# Nanobody variants against the glutamine amidotransferase domain of GMP synthase

The target is the type-1 glutamine amidotransferase domain of GMP synthase [glutamine-hydrolyzing] from Clostridium botulinum.

Target sequence: LVLVVDFGGQYNQLIARRVRENRVYCEIVPYTTSIEDIKEKAPKGIIFTGGPNSVYGENAPRVQKELFDLGIPVLGICYGDQLMAHSLEGEVTSPEKREYGKTDVNLDNSSLLFKDMKEKDQCWMSHTDYISKVPKGFKIIATTDECPCAAMENAEKKLYGVQFHPEVEHTLFGKKMLKNFLFNVCNLKGD

Starting nanobody, numbered sequentially along the chain: QVQLVETGGGLVQPGGSLRLSCTASGYGVVWPQMNWVRQAPGKGLEWLSGISYLGKKIYYVDSVKGRFTISRDNAKNTLYLQMNSLQPDDTAVYFCARSFPPTRDPSKFDYWGQGTQVTVSS

This is the structural model for those sequences.
């Protein structure tokens, strides 16, 4: 079981589809799902989806910080990446205007998330907030010219975040990255 | 603690050269566009140059093009400004600063160094 946590974005169903294409069972749950309910479901992994909010907004979706200490692997995507950084005392910067589209990315393929991948590839970036301070225990595993922290990891806690959208076709390596998260980080098998 | 520390300032004769360094520190902090800014005695802040994280975009104000060269070494978290053909009107305190998002407007920079004095005189 993998939980896909909905933060109000438009890609929740596509992310769930990408997970199911690896023959992995998943459920979409709201961000208001309690830690007790998450523990009861006993997921092997959690994916935080994107959303339209800034982490600094008054009504921004939030999760309990204790979720990140459960030993359950978490992959944060776009808003979910930023929420993880914000929740763990990193920093997010809210620019007034950002460029949008295909971007060259450098990947650290010593990370389980990017295992067996090229060190240089292309990803799809959108106009969103960016991580300006990586939380304690995290290191940067992907970089673009405009976004030094395009991805981050805390391998000890099995926490991963990506600023780009791995679920869209313009992120050519996205399917491999998701497979690495499911099979290498979460230790799942397609059945 | 987040810090930017400039070094390499000093006294130089007209026509001379100096190389300024700016070392960035702070656990987890990223340094996207980095900038050099100066403030001459009795004057406002003047943005001089900026460089993107991987160095793919480099900008100069017209008054320093061809004389000043910005560079960075991300392994050392260090920003450089090579200043050649210095003249008395280059006398100022030189600061490094971070911008995110990219801009040339110093009022929008969020981390600053303490500055290093450069004096050009006979």
């Amino acid at each position: 079981l993998v939980l896909v946590v909905d933060f109000g974005g438009q890609y929740n169903q596509l992310i769930a589809r990408r997970v199911r294409e690896n023959r992995v069972y998943c459920e979409i749950v709201p961000y208001t799902t309690s830690i007790e309910d998450i523990k009861e479901k006993a997921p092997k992994g959690i994916i935080f989806t994107g959303g339209p909010n800034s982490v600094y907004g008054e009504n921004a979706p939030r999760v309990q910080k204790e979720l990140f200490d459960l030993g359950i692997p978490v992959l944060g995507i776009c808003y979910g990446d930023q929420l993880m950084a914000h929740s763990l005392e990193g920093e997010v910067t809210s620019p007034e205007k950002r460029e949008y589209g295909k971007t060259d990315v450098n990947l650290d393929n010593s990370s389980l998330l990017f295992k067996d991948m090229k060190e240089k590839d292309q990803c799809w970036m959108s106009h969103t907030d960016y991580i300006s301070k990586v939380p304690k225990g995290f290191k940067i595993i992907a970089t673009t010219d405009e976004c030094p922290c395009a991805a981050m990891e805390n391998a000890e806690k099995k926490l991963y975040g990506v600023q780009f959208h791995p679920e869209v076709e313009h992120t050519l390596f996205g399917k491999k990255m998701l497979k690495n998260f499911l099979f290498n980080v979460c230790n799942l098998k397609g059945d | 603690q987040v810090q930017l520390v400039e070094t390499g300032g000093g006294l130089v004769q007209p026509g001379g050269s100096l190389r300024l360094s700016c070392t960035a520190s702070g656990y987890g902090v990223v340094w996207p566009q980095m900038n050099w800014v100066r403030q001459a005695p009795g004057k406002g802040l003047e943005w001089l140059s900026g460089i993107s994280y991987l160095g793919k975009k480099i900008y100069y104000v017209d008054s320093v093009k061809g004389r000043f060269t910005i560079s960075r070494d991300n392994a050392k978290n260090t920003l450089y400004l090579q200043m050649n053909s210095l003249q008395p009107d280059d006398t100022a305190v030189y600061f490094c600063a971070r911008s995110f998002p990219p801009t040339r407007d110093p009022s929008k920079f969020d981390y600053w160094g303490q500055g290093t004095q450069v004096t050009v005189s006979s």

All structures and outcomes here are computed predictions, not measurements, and real binding may differ.

## 1. Y27->R

In the binder's CDR1, Y27 rests against target K136 and hydrogen-bonds to the backbone of target G137. Y27->R is a predicted gain for binding and is carried forward.

R27 keeps the K136 contact, loses the G137 bond and sits near the like charge of target K133, which hardly explains a gain. The benefit may lie in CDR2, where binder L54 now reaches target T143 and the binder's G55 backbone bonds to target D145.

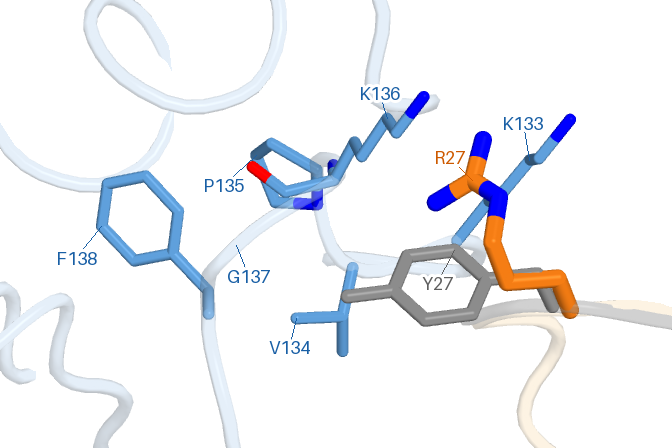
Y27->R beside target K133, K136 and G137, with the old side chain in gray, the new one in orange and target residues in blue. Throughout, dashed lines are the polar contacts of just the one model drawn; only those that persist from model to model count as bonds in the text.

## 2. L54->V + G55->V

Binder L54 lies along target T143, T144 and D145, and the backbones of L54 and G55 both hydrogen-bond to D145. Against the target, this variant is predicted to perform far worse than the best design so far, and it is dropped.

No reliable bound structure emerges. Adjacent beta-branched valines may distort the turn that holds D145, though neither substitution is tested alone.

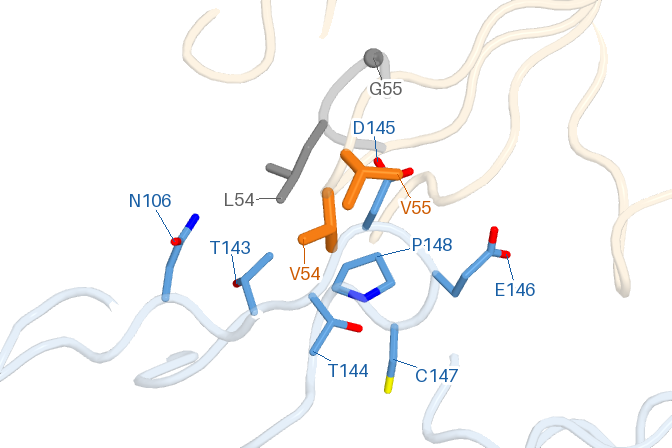
L54->V + G55->V laid onto the earlier design's pose, near target T143, T144 and D145.

## 3. R27->Q

Binder R27 contacts target K136 and lies close to target K133. The computed outcome of R27->Q is no real change in binding, so arginine stays.

Q27 only grazes those lysines. Since a neutral side chain does as well, neither positive charge nor close packing seems essential here.

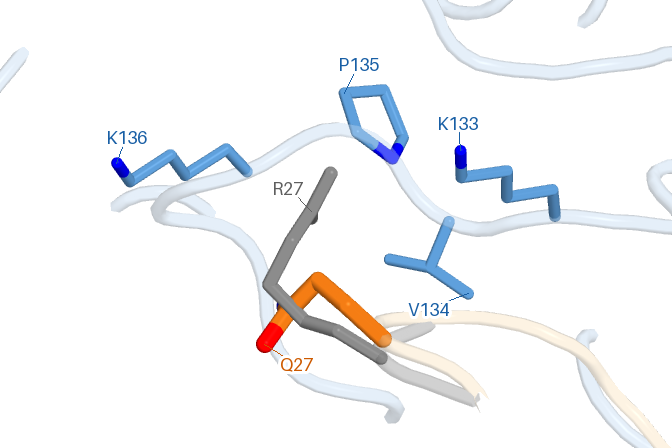
R27->Q near target K133 and K136.

## 4. G28->P

Binder G28 makes a backbone-to-backbone hydrogen bond with target V134. If G28->P were made, binding would probably be severely compromised, and glycine is retained.

The variant cannot be placed on the target with confidence. Proline lacks an amide hydrogen and restricts the backbone, and either feature could disrupt the pairing with V134.

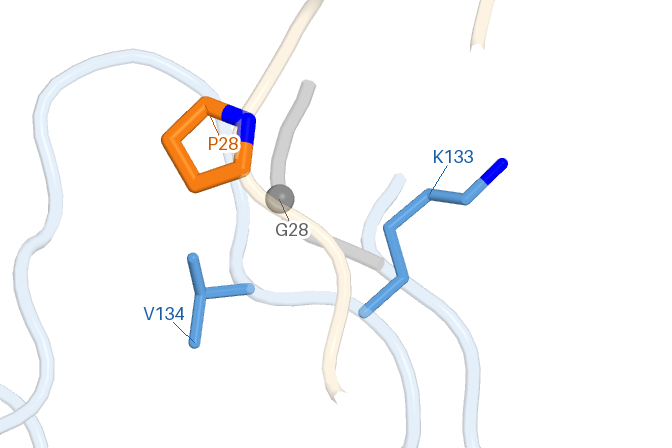
G28->P beside target K133 and V134.

## 5. Y53->K

In CDR2, binder Y53 sits against target T143 and P148 while its backbone pairs with that of target D145. Y53->K is a large predicted loss for binding and is discarded.

The complex is too uncertain to show new contacts. A flexible, charged lysine is probably a poor replacement for a flat ring against threonine and proline.

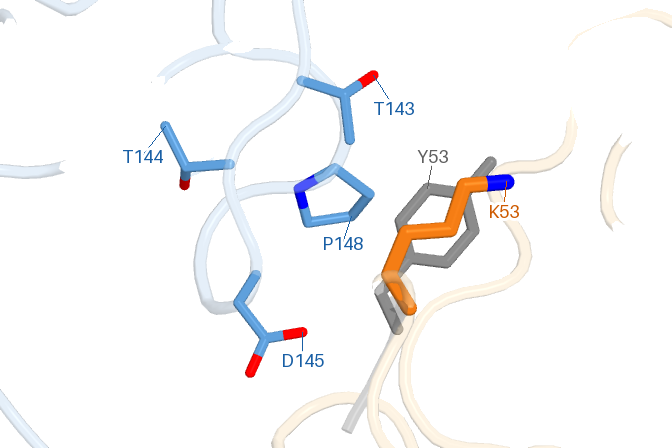
Y53->K near target T143, D145 and P148.

## 6. L54->I

Binder L54 touches target T143, T144 and D145. The L54->I variant is modelled as performing worse than the best design so far, so leucine remains.

I54 preserves the T144 and D145 contacts, including the backbone hydrogen bond, but no longer reaches T143. The two side chains are the same size, which suggests that branching next to the backbone fits this turn less well.

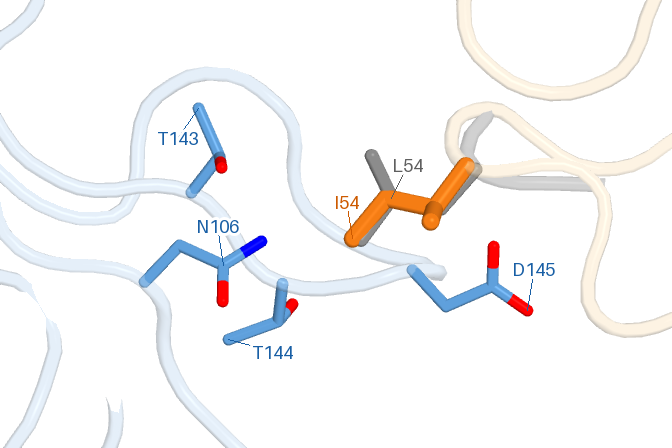
L54->I alongside target T143, T144 and D145.

## 7. R27->Y + K56->S

Binder R27 leans on target K136, while binder K56 forms a salt bridge with target D104 and touches target D145. The expected outcome of R27->Y + K56->S is a large loss of binding, and neither substitution is kept.

No dependable pose results. The starting design accommodates Y27, so removing a lysine from an acidic patch is a plausible cause, but this variant does not isolate it.

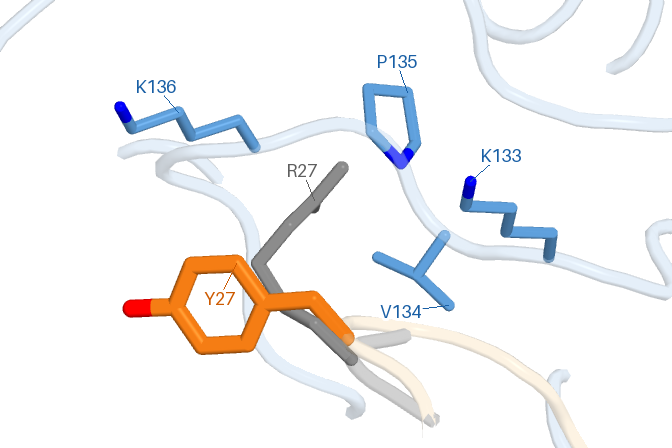
R27->Y near target K133 and K136.

## 8. G28->F

Binder G28 meets target V134 through the backbone alone. With G28->F, binding would be expected to suffer greatly, and the variant is set aside.

Its position on the target is unresolved. Phenylalanine keeps the amide hydrogen that proline lacks, so the shared problem may be limited room or a backbone shape that favors glycine.

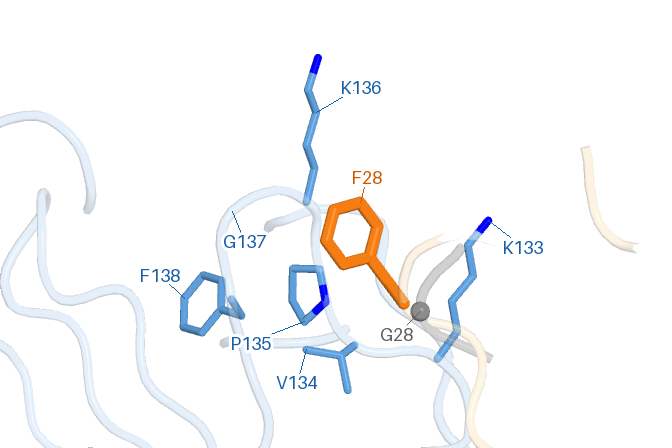
G28->F beside the target stretch from K133 to F138.

## 9. G28->V + K56->N

Binder G28 pairs with target V134, and binder K56 bridges to target D104 and touches target D145. G28->V + K56->N is a large computed loss for binding, so both original residues stay.

There is no trustworthy structure to inspect. Valine may crowd the backbone pairing and asparagine cannot form a salt bridge, but their effects cannot be separated.

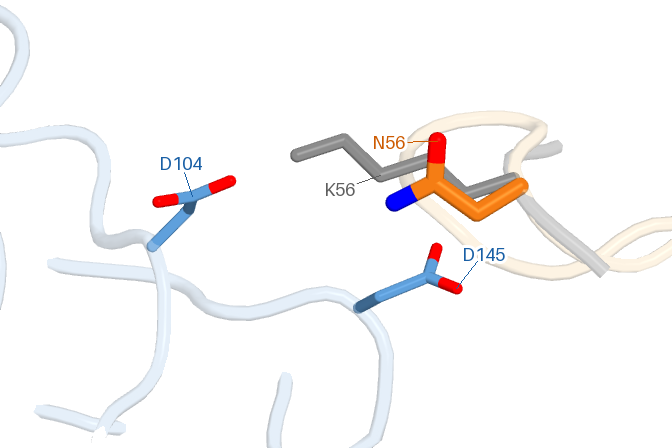
K56->N near target D104 and D145.

## 10. V29->D

Binder V29 rests on target K133. Against the target, the V29->D variant is predicted to do worse than the best design so far and is not adopted.

D29 still touches K133 but forms no salt bridge. Elsewhere, binder L54 loses target T143 and binder F100 gains target P95. This position may favor nonpolar contact with the lysine's carbon chain, so a nearby opposite charge need not help.

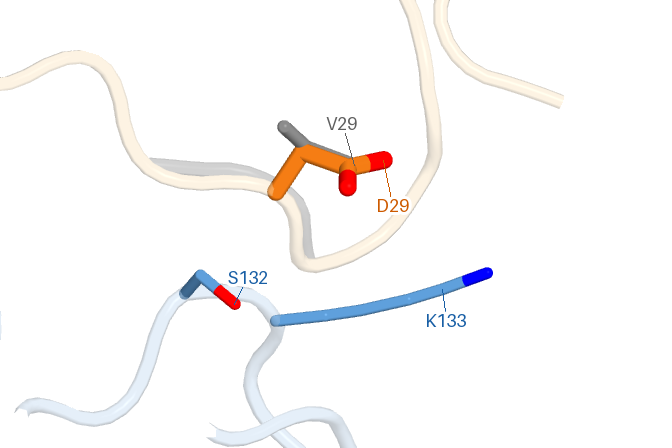
V29->D beside target S132 and K133.

## 11. P101->G

In CDR3, binder P101 sits against target P95. The predicted outcome of P101->G is a gain in binding, and it joins Y27->R in the best design so far.

G101 merely brushes target E146, while binder F100 takes up contact with P95. Glycine's flexibility may let the loop settle more comfortably.

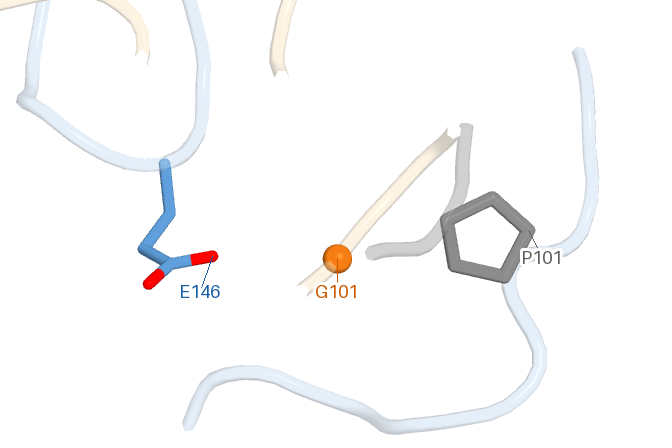
P101->G near target E146, with the old binder laid onto the new pose.

## 12. R27->Y + F100->A

Binder R27, still beside target K133 and K136, now also bonds to the backbone of target V134. Binder F100 covers target T93, P95, Y130 and S132. If both substitutions were made, predicted binding would be essentially untouched, and neither is taken up.

Y27 holds only K136, and A100 keeps P95 and Y130. The ring at position 100 may matter less than its contacts suggest, although the two changes could offset each other.

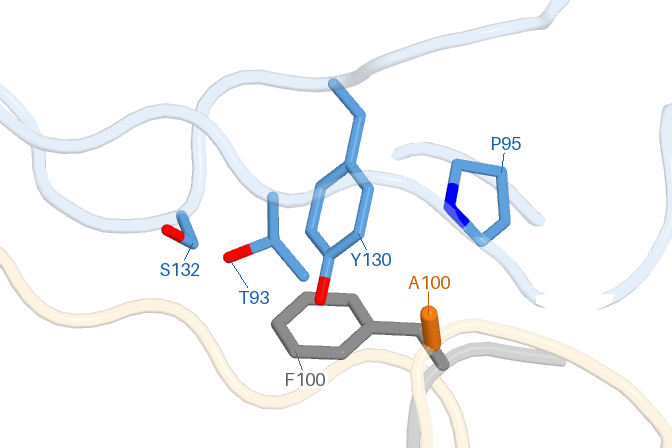
F100->A near target T93, P95, Y130 and S132.

## 13. F100->P

Binder F100 spans target T93, P95, Y130 and S132. F100->P is binding-neutral in the prediction, leaving the best design so far unchanged.

P100 touches only P95. Shedding the other contacts at no apparent cost suggests that the ring contributes little overall.

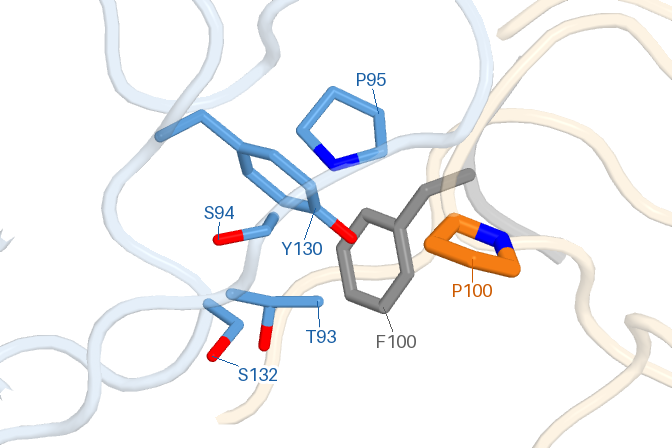
F100->P beside target T93, P95, Y130 and S132.

## 14. Y53->F + F100->G

Binder Y53 contacts target T143, D145 and P148, and binder F100 lies over target T93, P95, Y130 and S132. This variant is predicted to outperform the best design so far, and both substitutions are carried forward.

F53 retains the tyrosine's packing and backbone bond, so the hydroxyl appears dispensable. G100 only skims target P95, Y130 and E146, while binder V30 gains contact with Y130. A smaller CDR3 residue may let CDR1 nestle closer, or the less polar ring may suit its site, but neither substitution can be credited alone.

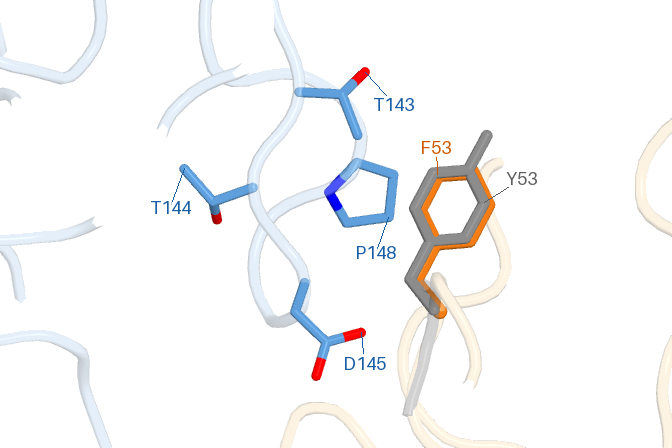
Y53->F near target T143, D145 and P148.

## 15. V30->N + F53->T

Binder V30 fits against target Y130, S132 and P148 and pairs with the S132 backbone. Binder F53 meets target T143 and P148 and pairs with the D145 backbone. The modelled outcome of V30->N + F53->T is a large loss of binding, and the pair is rejected.

No convincing complex is obtained. Both changes put polar groups around P148, probably undermining hydrophobic packing, though their individual shares are unknown.

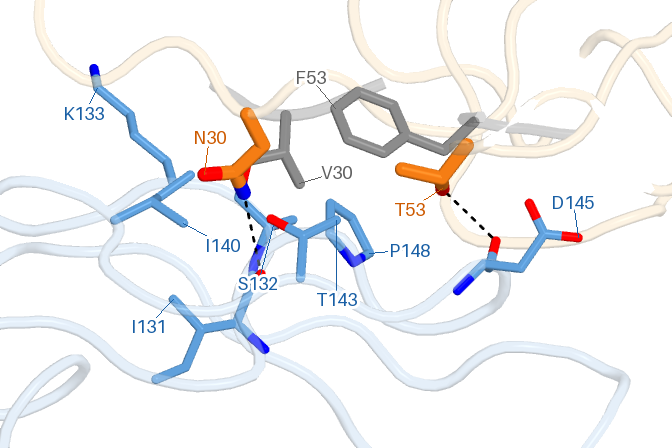
V30->N + F53->T near target S132, T143, D145 and P148.

## 16. S52->L + D110->S

Binder S52 hydrogen-bonds to target D145, and binder D110 makes only glancing contact with target T93. If S52->L + D110->S were made, binding would be expected to weaken, so neither is kept.

L52 rests on target D145 and E146, and S110 has no consistent partner. The backbones of binder K56 and K57 gain bonds to D145, and binder T103 meets target E96. Losing serine's bond to the aspartate may outweigh these additions, but an effect of D110->S cannot be excluded.

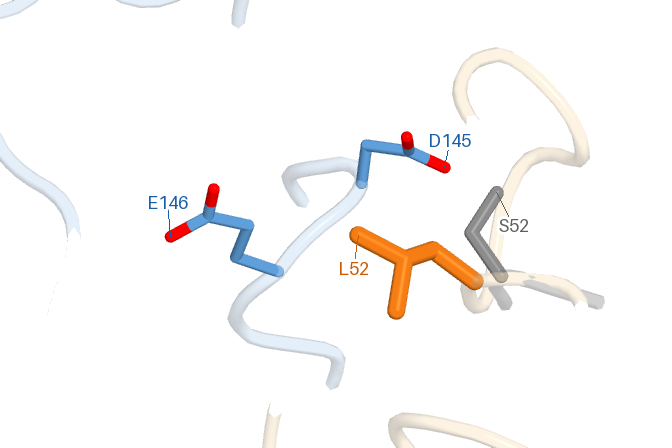
S52->L beside target D145 and E146.

## The final design and what the predictions favor

The best design overall carries Y27->R + Y53->F + F100->G + P101->G. Its predicted binding is far better than that of the starting design, and its interface is modelled with moderate confidence.

Final sequence: QVQLVETGGGLVQPGGSLRLSCTASGRGVVWPQMNWVRQAPGKGLEWLSGISFLGKKIYYVDSVKGRFTISRDNAKNTLYLQMNSLQPDDTAVYFCARSGGPTRDPSKFDYWGQGTQVTVSS

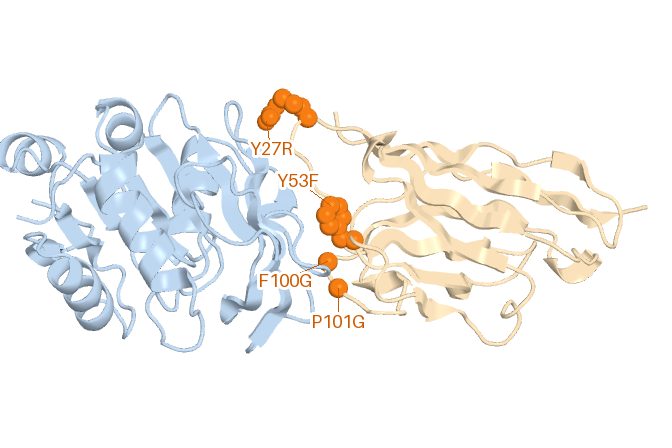
The whole final complex, with the target in pale blue, the binder in pale orange and side chains that differ from the start as orange spheres.

The predictions favor an interface carried by CDR1 and CDR2. In CDR1, binder G28 and V30 pair with the backbone of target V134 and S132. Position 28 appears to need glycine, and valine suits position 29 better than aspartate. Position 27 is more permissive, with arginine and glutamine faring alike. Nonpolar binder residues V30, P32 and F53 gather around target P148, with an aromatic ring preferred at 53.

Around target D145, the favored binder offers hydrogen bonds from S52 and from the backbones of L54 and G55, with leucine preferred to isoleucine at 54. Lysines suit this acidic patch: binder K57 pairs with target E146, and binder K56 lies against D145, although its salt bridge to target D104 is absent from the final model. In CDR3, small, flexible residues at 100 and 101 are enough.

The predictions argue against replacing glycine at binder position 28, making the cluster around target P148 polar, or adding beta-branched residues to the CDR2 turn. Enlarging binder S52 or removing K56 also looks unfavorable, though that evidence comes only from paired substitutions.